# Design review: a minibinder for an Enterococcus winged helix protein

The starting design was an 82-residue minibinder whose third and fourth helices lay against a winged helix-turn-helix domain-containing protein from Enterococcus. All structures and binding outcomes here were computed, and none was measured.

Target sequence: MEQQPLDFVMTLRIKRKEVFFGPGVVTVMELIDKTGSLSGAAKEMGMSYNKAWRILQKAEAEWGRPLIESNVGGASGGGSRLTPAGRSLLEAYKDFHEMAKQDLAKRFTESFHELLVEVEAEEKYS

Starting design: DKEQRKALAESLSSLVAKHAGSLSDEAREEFAALLEEMNEIINAEDYDEDAANKVLDRFGHLSKENGGAFLADFFEIMDAFD

Co-folded model of the target and the binder:
Amino acid sequence: MEQQPLDFVMTLRIKRKEVFFGPGVVTVMELIDKTGSLSGAAKEMGMSYNKAWRILQKAEAEWGRPLIESNVGGASGGGSRLTPAGRSLLEAYKDFHEMAKQDLAKRFTESFHELLVEVEAEEKYS
Amino acid sequence: DKEQRKALAESLSSLVAKHAGSLSDEAREEFAALLEEMNEIINAEDYDEDAANKVLDRFGHLSKENGGAFLADFFEIMDAFD
Repeated sequence: MEQQPLDFVMTLRIKRKEVFFGPGVVTVMELIDKTGSLSGAAKEMGMSYNKAWRILQKAEAEWGRPLIESNVGGASGGGSRLTPAGRSLLEAYKDFHEMAKQDLAKRFTESFHELLVEVEAEEKYS
Repeated sequence: DKEQRKALAESLSSLVAKHAGSLSDEAREEFAALLEEMNEIINAEDYDEDAANKVLDRFGHLSKENGGAFLADFFEIMDAFD
């Protein structure tokens, strides 16, 4: 099998005094959107319900506004949903993350260009 | 499993009973409706996990509205069943 191309990953976290928003919170919030419940989000992540709740409470405390709320919806029943503030923060983070990743990809290529050429040449003639 | 779901529902019912004296009439009615809904889901021919998750979330939100002692007891129950 061919060796995978060299690539990078990044972890981006947002802080005020303390870190409060990053991949873990994002995943919980996206899964609330998908499942309609914090309980369902926690189960899908393999995380305890209480831990998922505390992660969101910490993020809400640092941000200063609720990020989730009780969904008092109609016949399909309620659970949890993102608040408008929560959705705005999630979207801003995702946009920032994507732009930062694109910028770093350019820098990665520039910084690793010569090494990547050497690796590819070695694989061809080894 | 069904036996574990019944045990959780019984623990939540006992939680509401423990705090009944400090709950408003409205809160007691809301918790009673949630517990009835939970039992209907547990006893249904086909278990609807999504519905159960949503009812549990509503229980959690309502618990938060009814004081720190109630919420702390709720978290203790949830820890026991994780």

On binder helix 3, D57 hydrogen-bonded to target S80 and the backbone of L38 and S39. Binder K54 and R58 lay along a glycine-rich target loop, while E49 formed a salt bridge with target K43. Helix 4 set F74, F75 and M78 against the target patch of Y49, N50 and W53. The best design so far, called the reference, was the base and comparison for each trial.

## 1. D57N+F75V

Binder D57 had bonded to target L38, S39 and S80, and F75 had rested on target N50 and W53. With D57N+F75V, the predicted association deteriorated sharply. No reliable pose emerged, and this trial alone could not separate the two replacements.

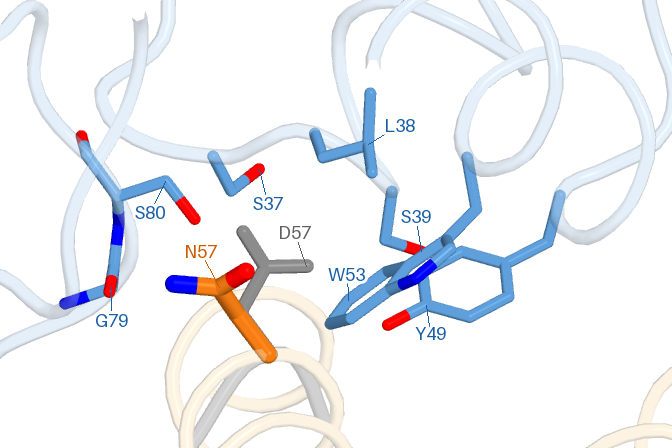
D57N overlaid on the earlier pose near target L38, S39 and S80, with the old side chain gray, the new one orange and target residues blue. Throughout, dashed lines are the polar contacts of just the one model drawn; a bond that most other predictions lack is treated as absent in the text.

## 2. F75W

Binder F75 had touched target N50 and W53. The F75W variant's predicted affinity was lower than the reference's. Tryptophan kept the same contacts, so these did not explain the decline, though its larger ring may have fitted less comfortably.

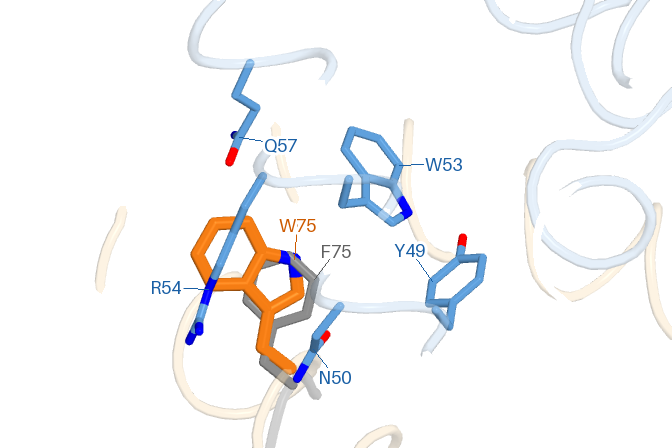
F75W beside target Y49, N50 and W53.

## 3. K54M+D82E

Binder K54 had lain against target G36, G78 and G79, and D82 against target S48. The variant's computed affinity sank below that of the reference. M54 touched only target S37, E82 added a hydrogen bond to target S48, and binder F75 lost its backbone bond to target N50. Leaving the glycine-rich loop may have been costly, but neither replacement was tested alone.

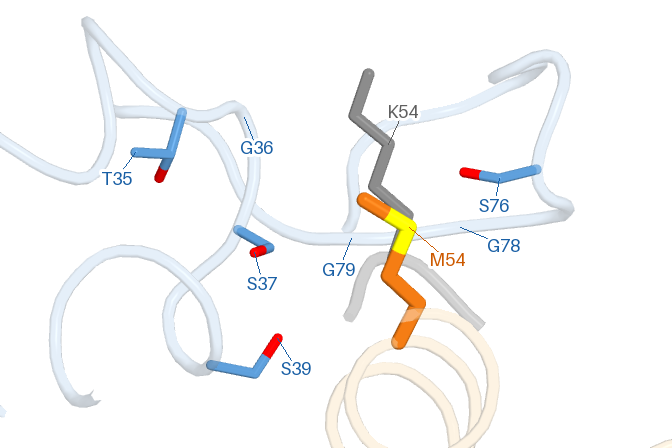
K54M near target G36, S37, G78 and G79.

## 4. M78L

Binder M78 had leaned on target Y49. According to the prediction, M78L left the binder about as good at holding the target, and it was not kept. Leucine reached target Y49 and N50, while contacts elsewhere were both gained and lost. Either hydrophobic side chain seemed adequate here.

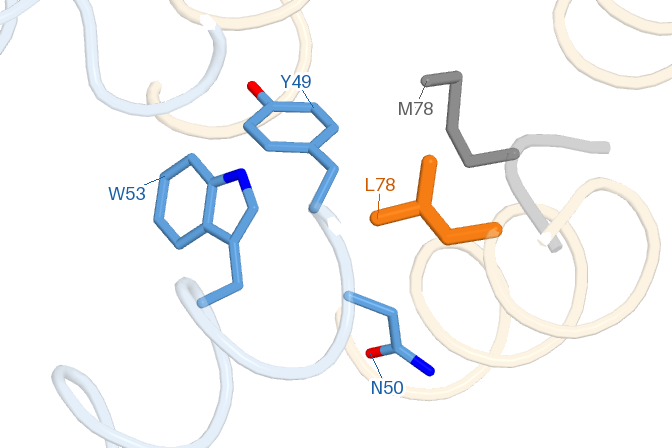
M78L beside target Y49, N50 and W53.

## 5. D57E

Besides its hydrogen bonds, binder D57 had nestled against target S37, L38 and G79. Predicted binding by the D57E variant trailed the reference's by a wide margin. The binder could not be placed with confidence. Glutamate kept the charge, so its extra methylene probably pushed the carboxylate out of register with the target backbone.

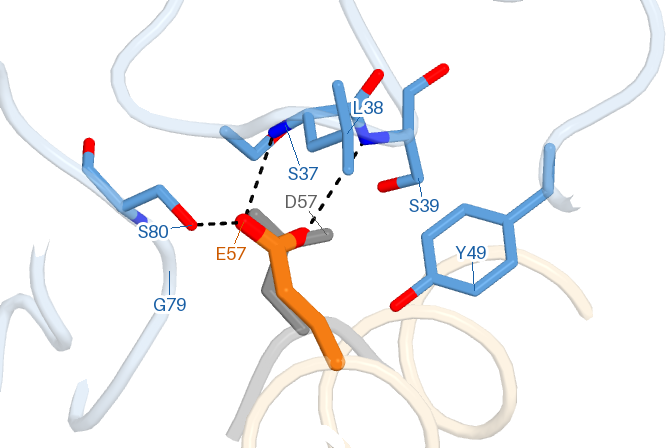
D57E near target S37, L38, S39 and S80.

## 6. D57N

This trial isolated one replacement from the first, at the aspartate bonded to target L38, S39 and S80. With D57N, the modelled association weakened greatly, leaving no dependable pose. Asparagine is similar in size but neutral, suggesting that the backbone NH groups at the start of this target helix favored a charged acceptor.

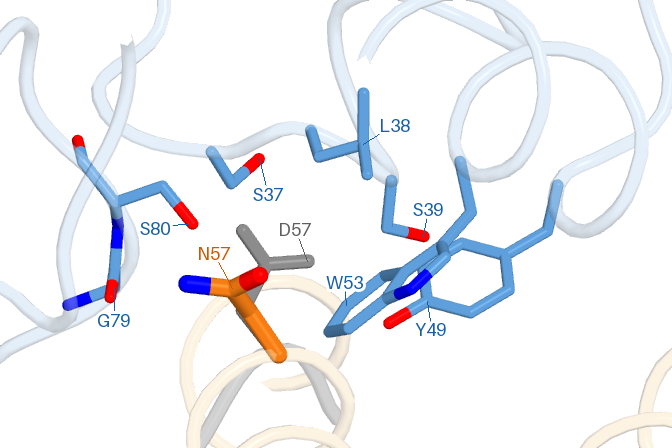
D57N overlaid on the earlier pose near target L38, S39 and S80.

## 7. F75T

The ring of binder F75 had covered target N50 and W53. The F75T variant's predicted affinity was far lower than the reference's, and its placement was uncertain. Threonine is small, polar and beta-branched, so it may have both covered the patch poorly and unsettled helix 4.

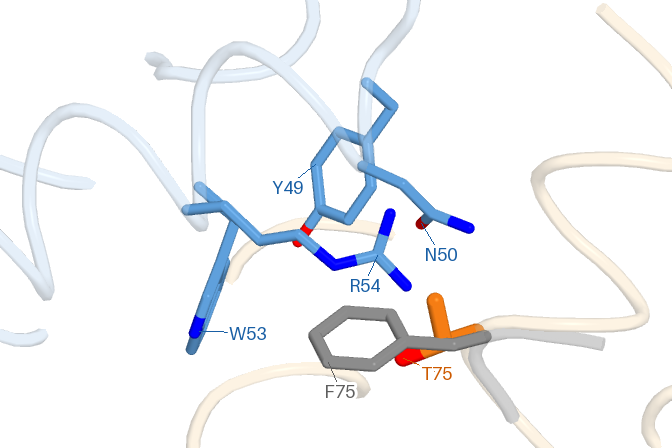
F75T overlaid on the earlier pose beside target Y49, N50 and W53.

## 8. G60A

Binder G60, in helix 3, had only grazed target Y49 and W53. The G60A variant's computed affinity rose above the reference's, and it became the new reference. Alanine met both aromatic residues, and binder L71 and F75 gained contacts with target W53 and Y49 respectively. Binder D57 added a hydrogen bond to target Y49, although H61 and F75 each lost one. The methyl group probably filled a small gap and steadied the helix.

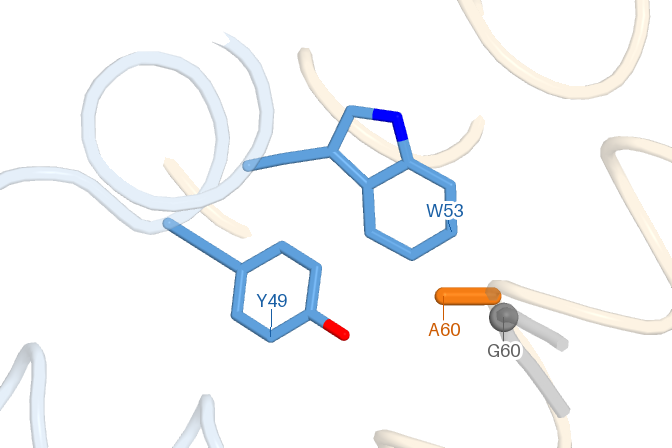
G60A beside target Y49 and W53.

## 9. R58I

In the new reference, binder R58 had lightly brushed target G78 and G79. According to the prediction, R58I made the binder much worse at holding the target. Isoleucine contacted target N71, V72 and G78, while binder H61 lost touch with target W53. The branched side chain may have shifted helix 3 away from the aromatic patch.

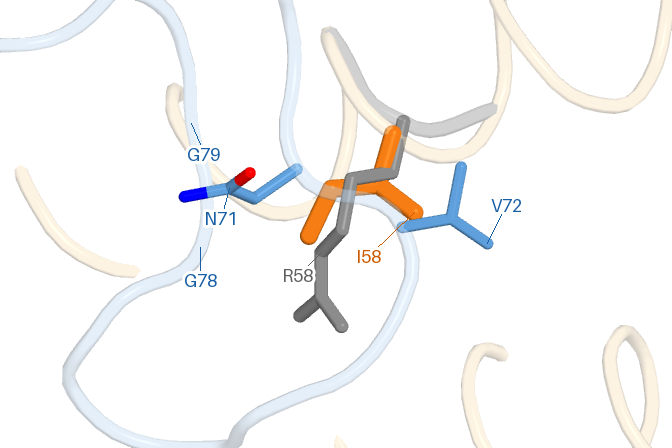
R58I near target N71, V72, G78 and G79.

## 10. F75L

Binder F75 had by now engaged target Y49, N50 and W53. Predicted binding by the F75L variant surpassed that of the reference, and the replacement was carried forward with G60A. Leucine kept all three partners, while binder H61 regained contact with target I68 and E69 and its hydrogen bond to target S80. A more compact, helix-friendly hydrophobe may have let both helices seat better.

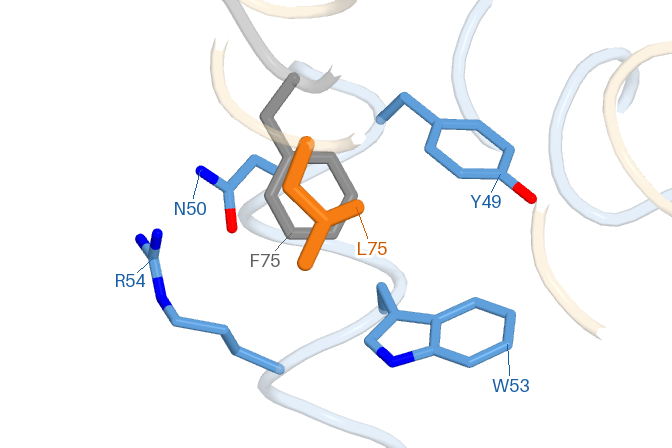
F75L beside target Y49, N50 and W53.

## 11. F74I+L75I

Binder F74 had touched target Y49, and L75 had touched target Y49, N50 and W53. With F74I+L75I, the predicted association deteriorated severely. No trustworthy pose remained. Adjacent beta-branched residues may have strained helix 4, though their separate effects were unknown.

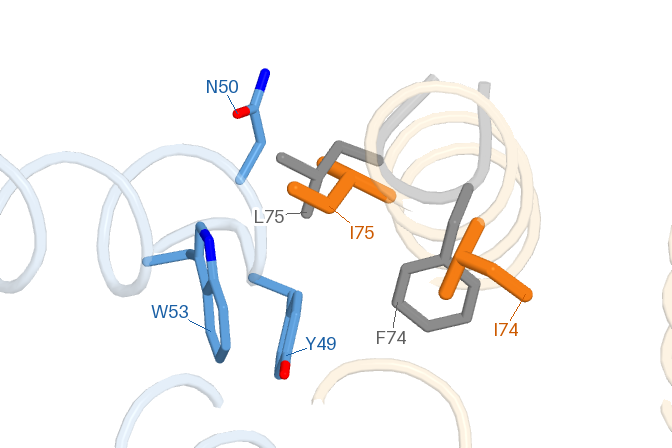
F74I+L75I beside target Y49, N50 and W53.

## 12. N53G+H61F

On helix 3, binder N53 had hydrogen-bonded to target S39 and K43. Binder H61 had bonded to target S80 and lain against target W53, I68, E69 and S70. The variant's predicted affinity was higher than the reference's, and both replacements were kept. G53 only skimmed target S37 and S39, while F61 retained histidine's packing partners without the hydrogen bond. A nonpolar ring may have suited target W53 and I68, but neither replacement could be credited alone.

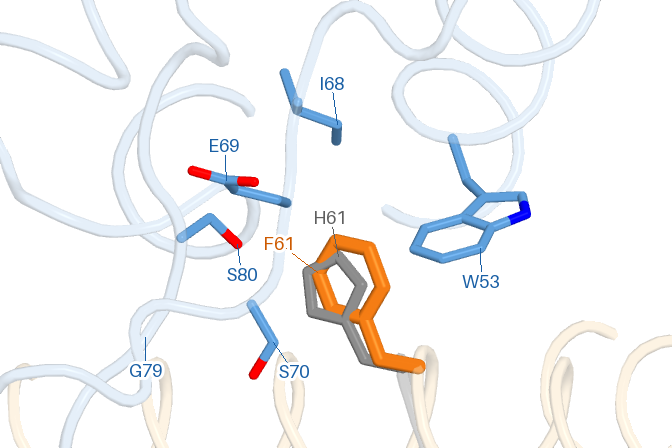
H61F among target W53, I68, E69 and S70.

## 13. F61Q+L75I

Binder F61 and L75 had both contacted target W53, from helices 3 and 4. The variant's computed affinity sank far below the reference's, and no convincing pose was found. Losing the ring, adding a beta branch, or both could have been responsible.

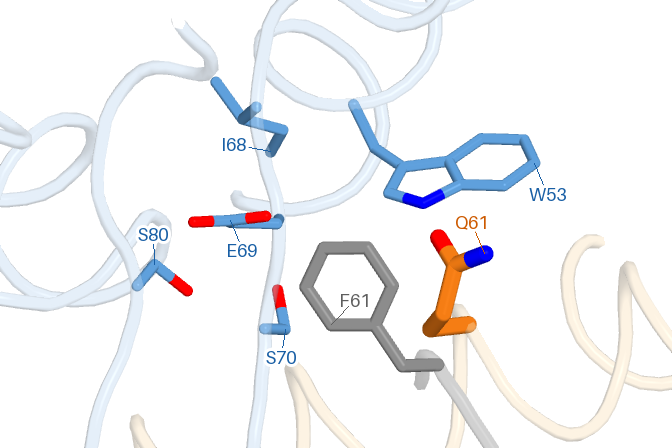
F61Q among target W53, I68, E69 and S70.

## 14. L56H

Binder L56, in helix 3, had made only glancing contact with target S39 and Y49. According to the prediction, L56H made the binder neither clearly better nor worse at holding the target, and the reference stood. Histidine stayed just as peripheral, which probably explained the tolerance, although binder K64 lost contact with target W53.

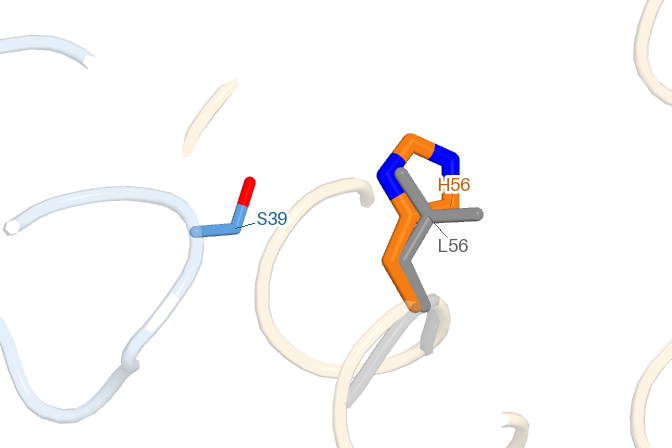
L56H near target S39.

## 15. D57S

Binder D57 had bonded to target Y49 and S80 and the backbone of L38 and S39. Predicted binding by the D57S variant fell far behind the reference's, with no reliable placement. Serine probably lacked both the reach and the charge for this network.

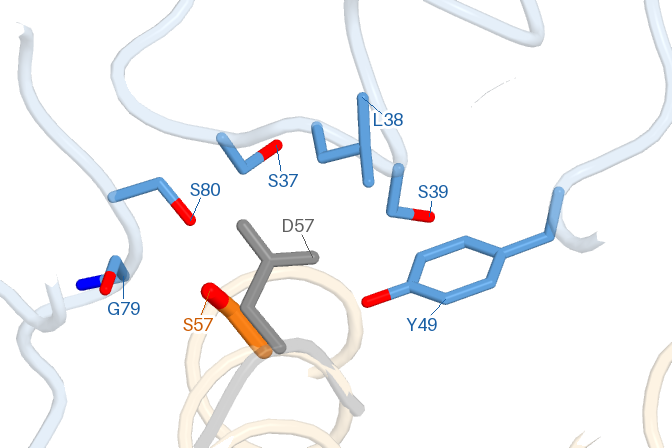
D57S overlaid on the earlier pose near target L38, S39, Y49 and S80.

## 16. D57E+A60G

Binder D57 had held that same network, and A60 had sat against target Y49 and W53. With D57E+A60G, the modelled association worsened greatly, and the pose was unresolved. This agreed with the earlier single replacements, which favored aspartate and alanine, though each one's share here was unknown.

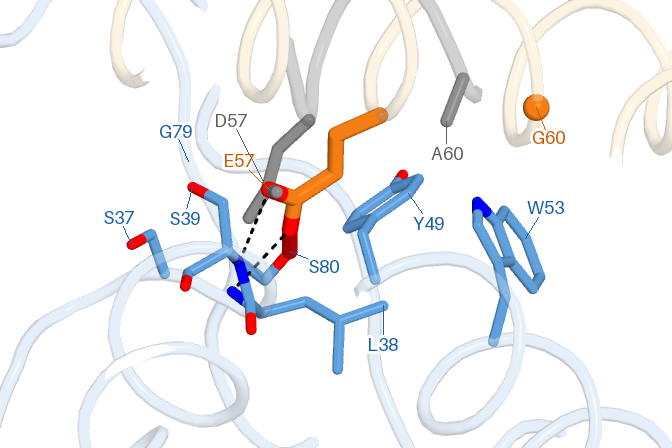
D57E+A60G near target L38, S39, Y49 and W53.

## The final design and what the target favored

The best design came from trial 12 and carried N53G+G60A+H61F+F75L. Its predicted binding was far better than the starting design's, and its interface was modelled with confidence.

Final design: DKEQRKALAESLSSLVAKHAGSLSDEAREEFAALLEEMNEIINAEDYDEDAAGKVLDRFAFLSKENGGAFLADFLEIMDAFD

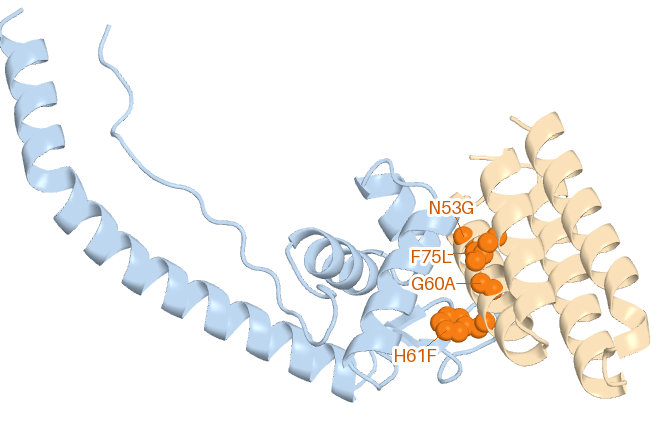
The final complex, with the target pale blue, the binder pale orange and side chains that differ from the start as orange spheres.

Above all, the predictions favored aspartate at binder position 57, facing the backbone of target L38 and S39. Longer, shorter and neutral substitutes all fared far worse.

Around target Y49 and W53, they favored well-fitted nonpolar side chains: alanine at binder position 60, leucine at 75 and, in company with G53, phenylalanine at 61. Binder F74 and either methionine or leucine at 78 completed that surface, while peripheral position 56 tolerated histidine. At the edges, the final model kept binder K54 and R58 along the glycine-rich loop, with salt bridges from binder E49 and K64 to target K43 and E60 respectively.

The predictions argued against isoleucine at binder position 58 and tryptophan or threonine at 75. Every variant with a beta-branched residue at 75 fared far worse, although valine and isoleucine appeared there only alongside other replacements.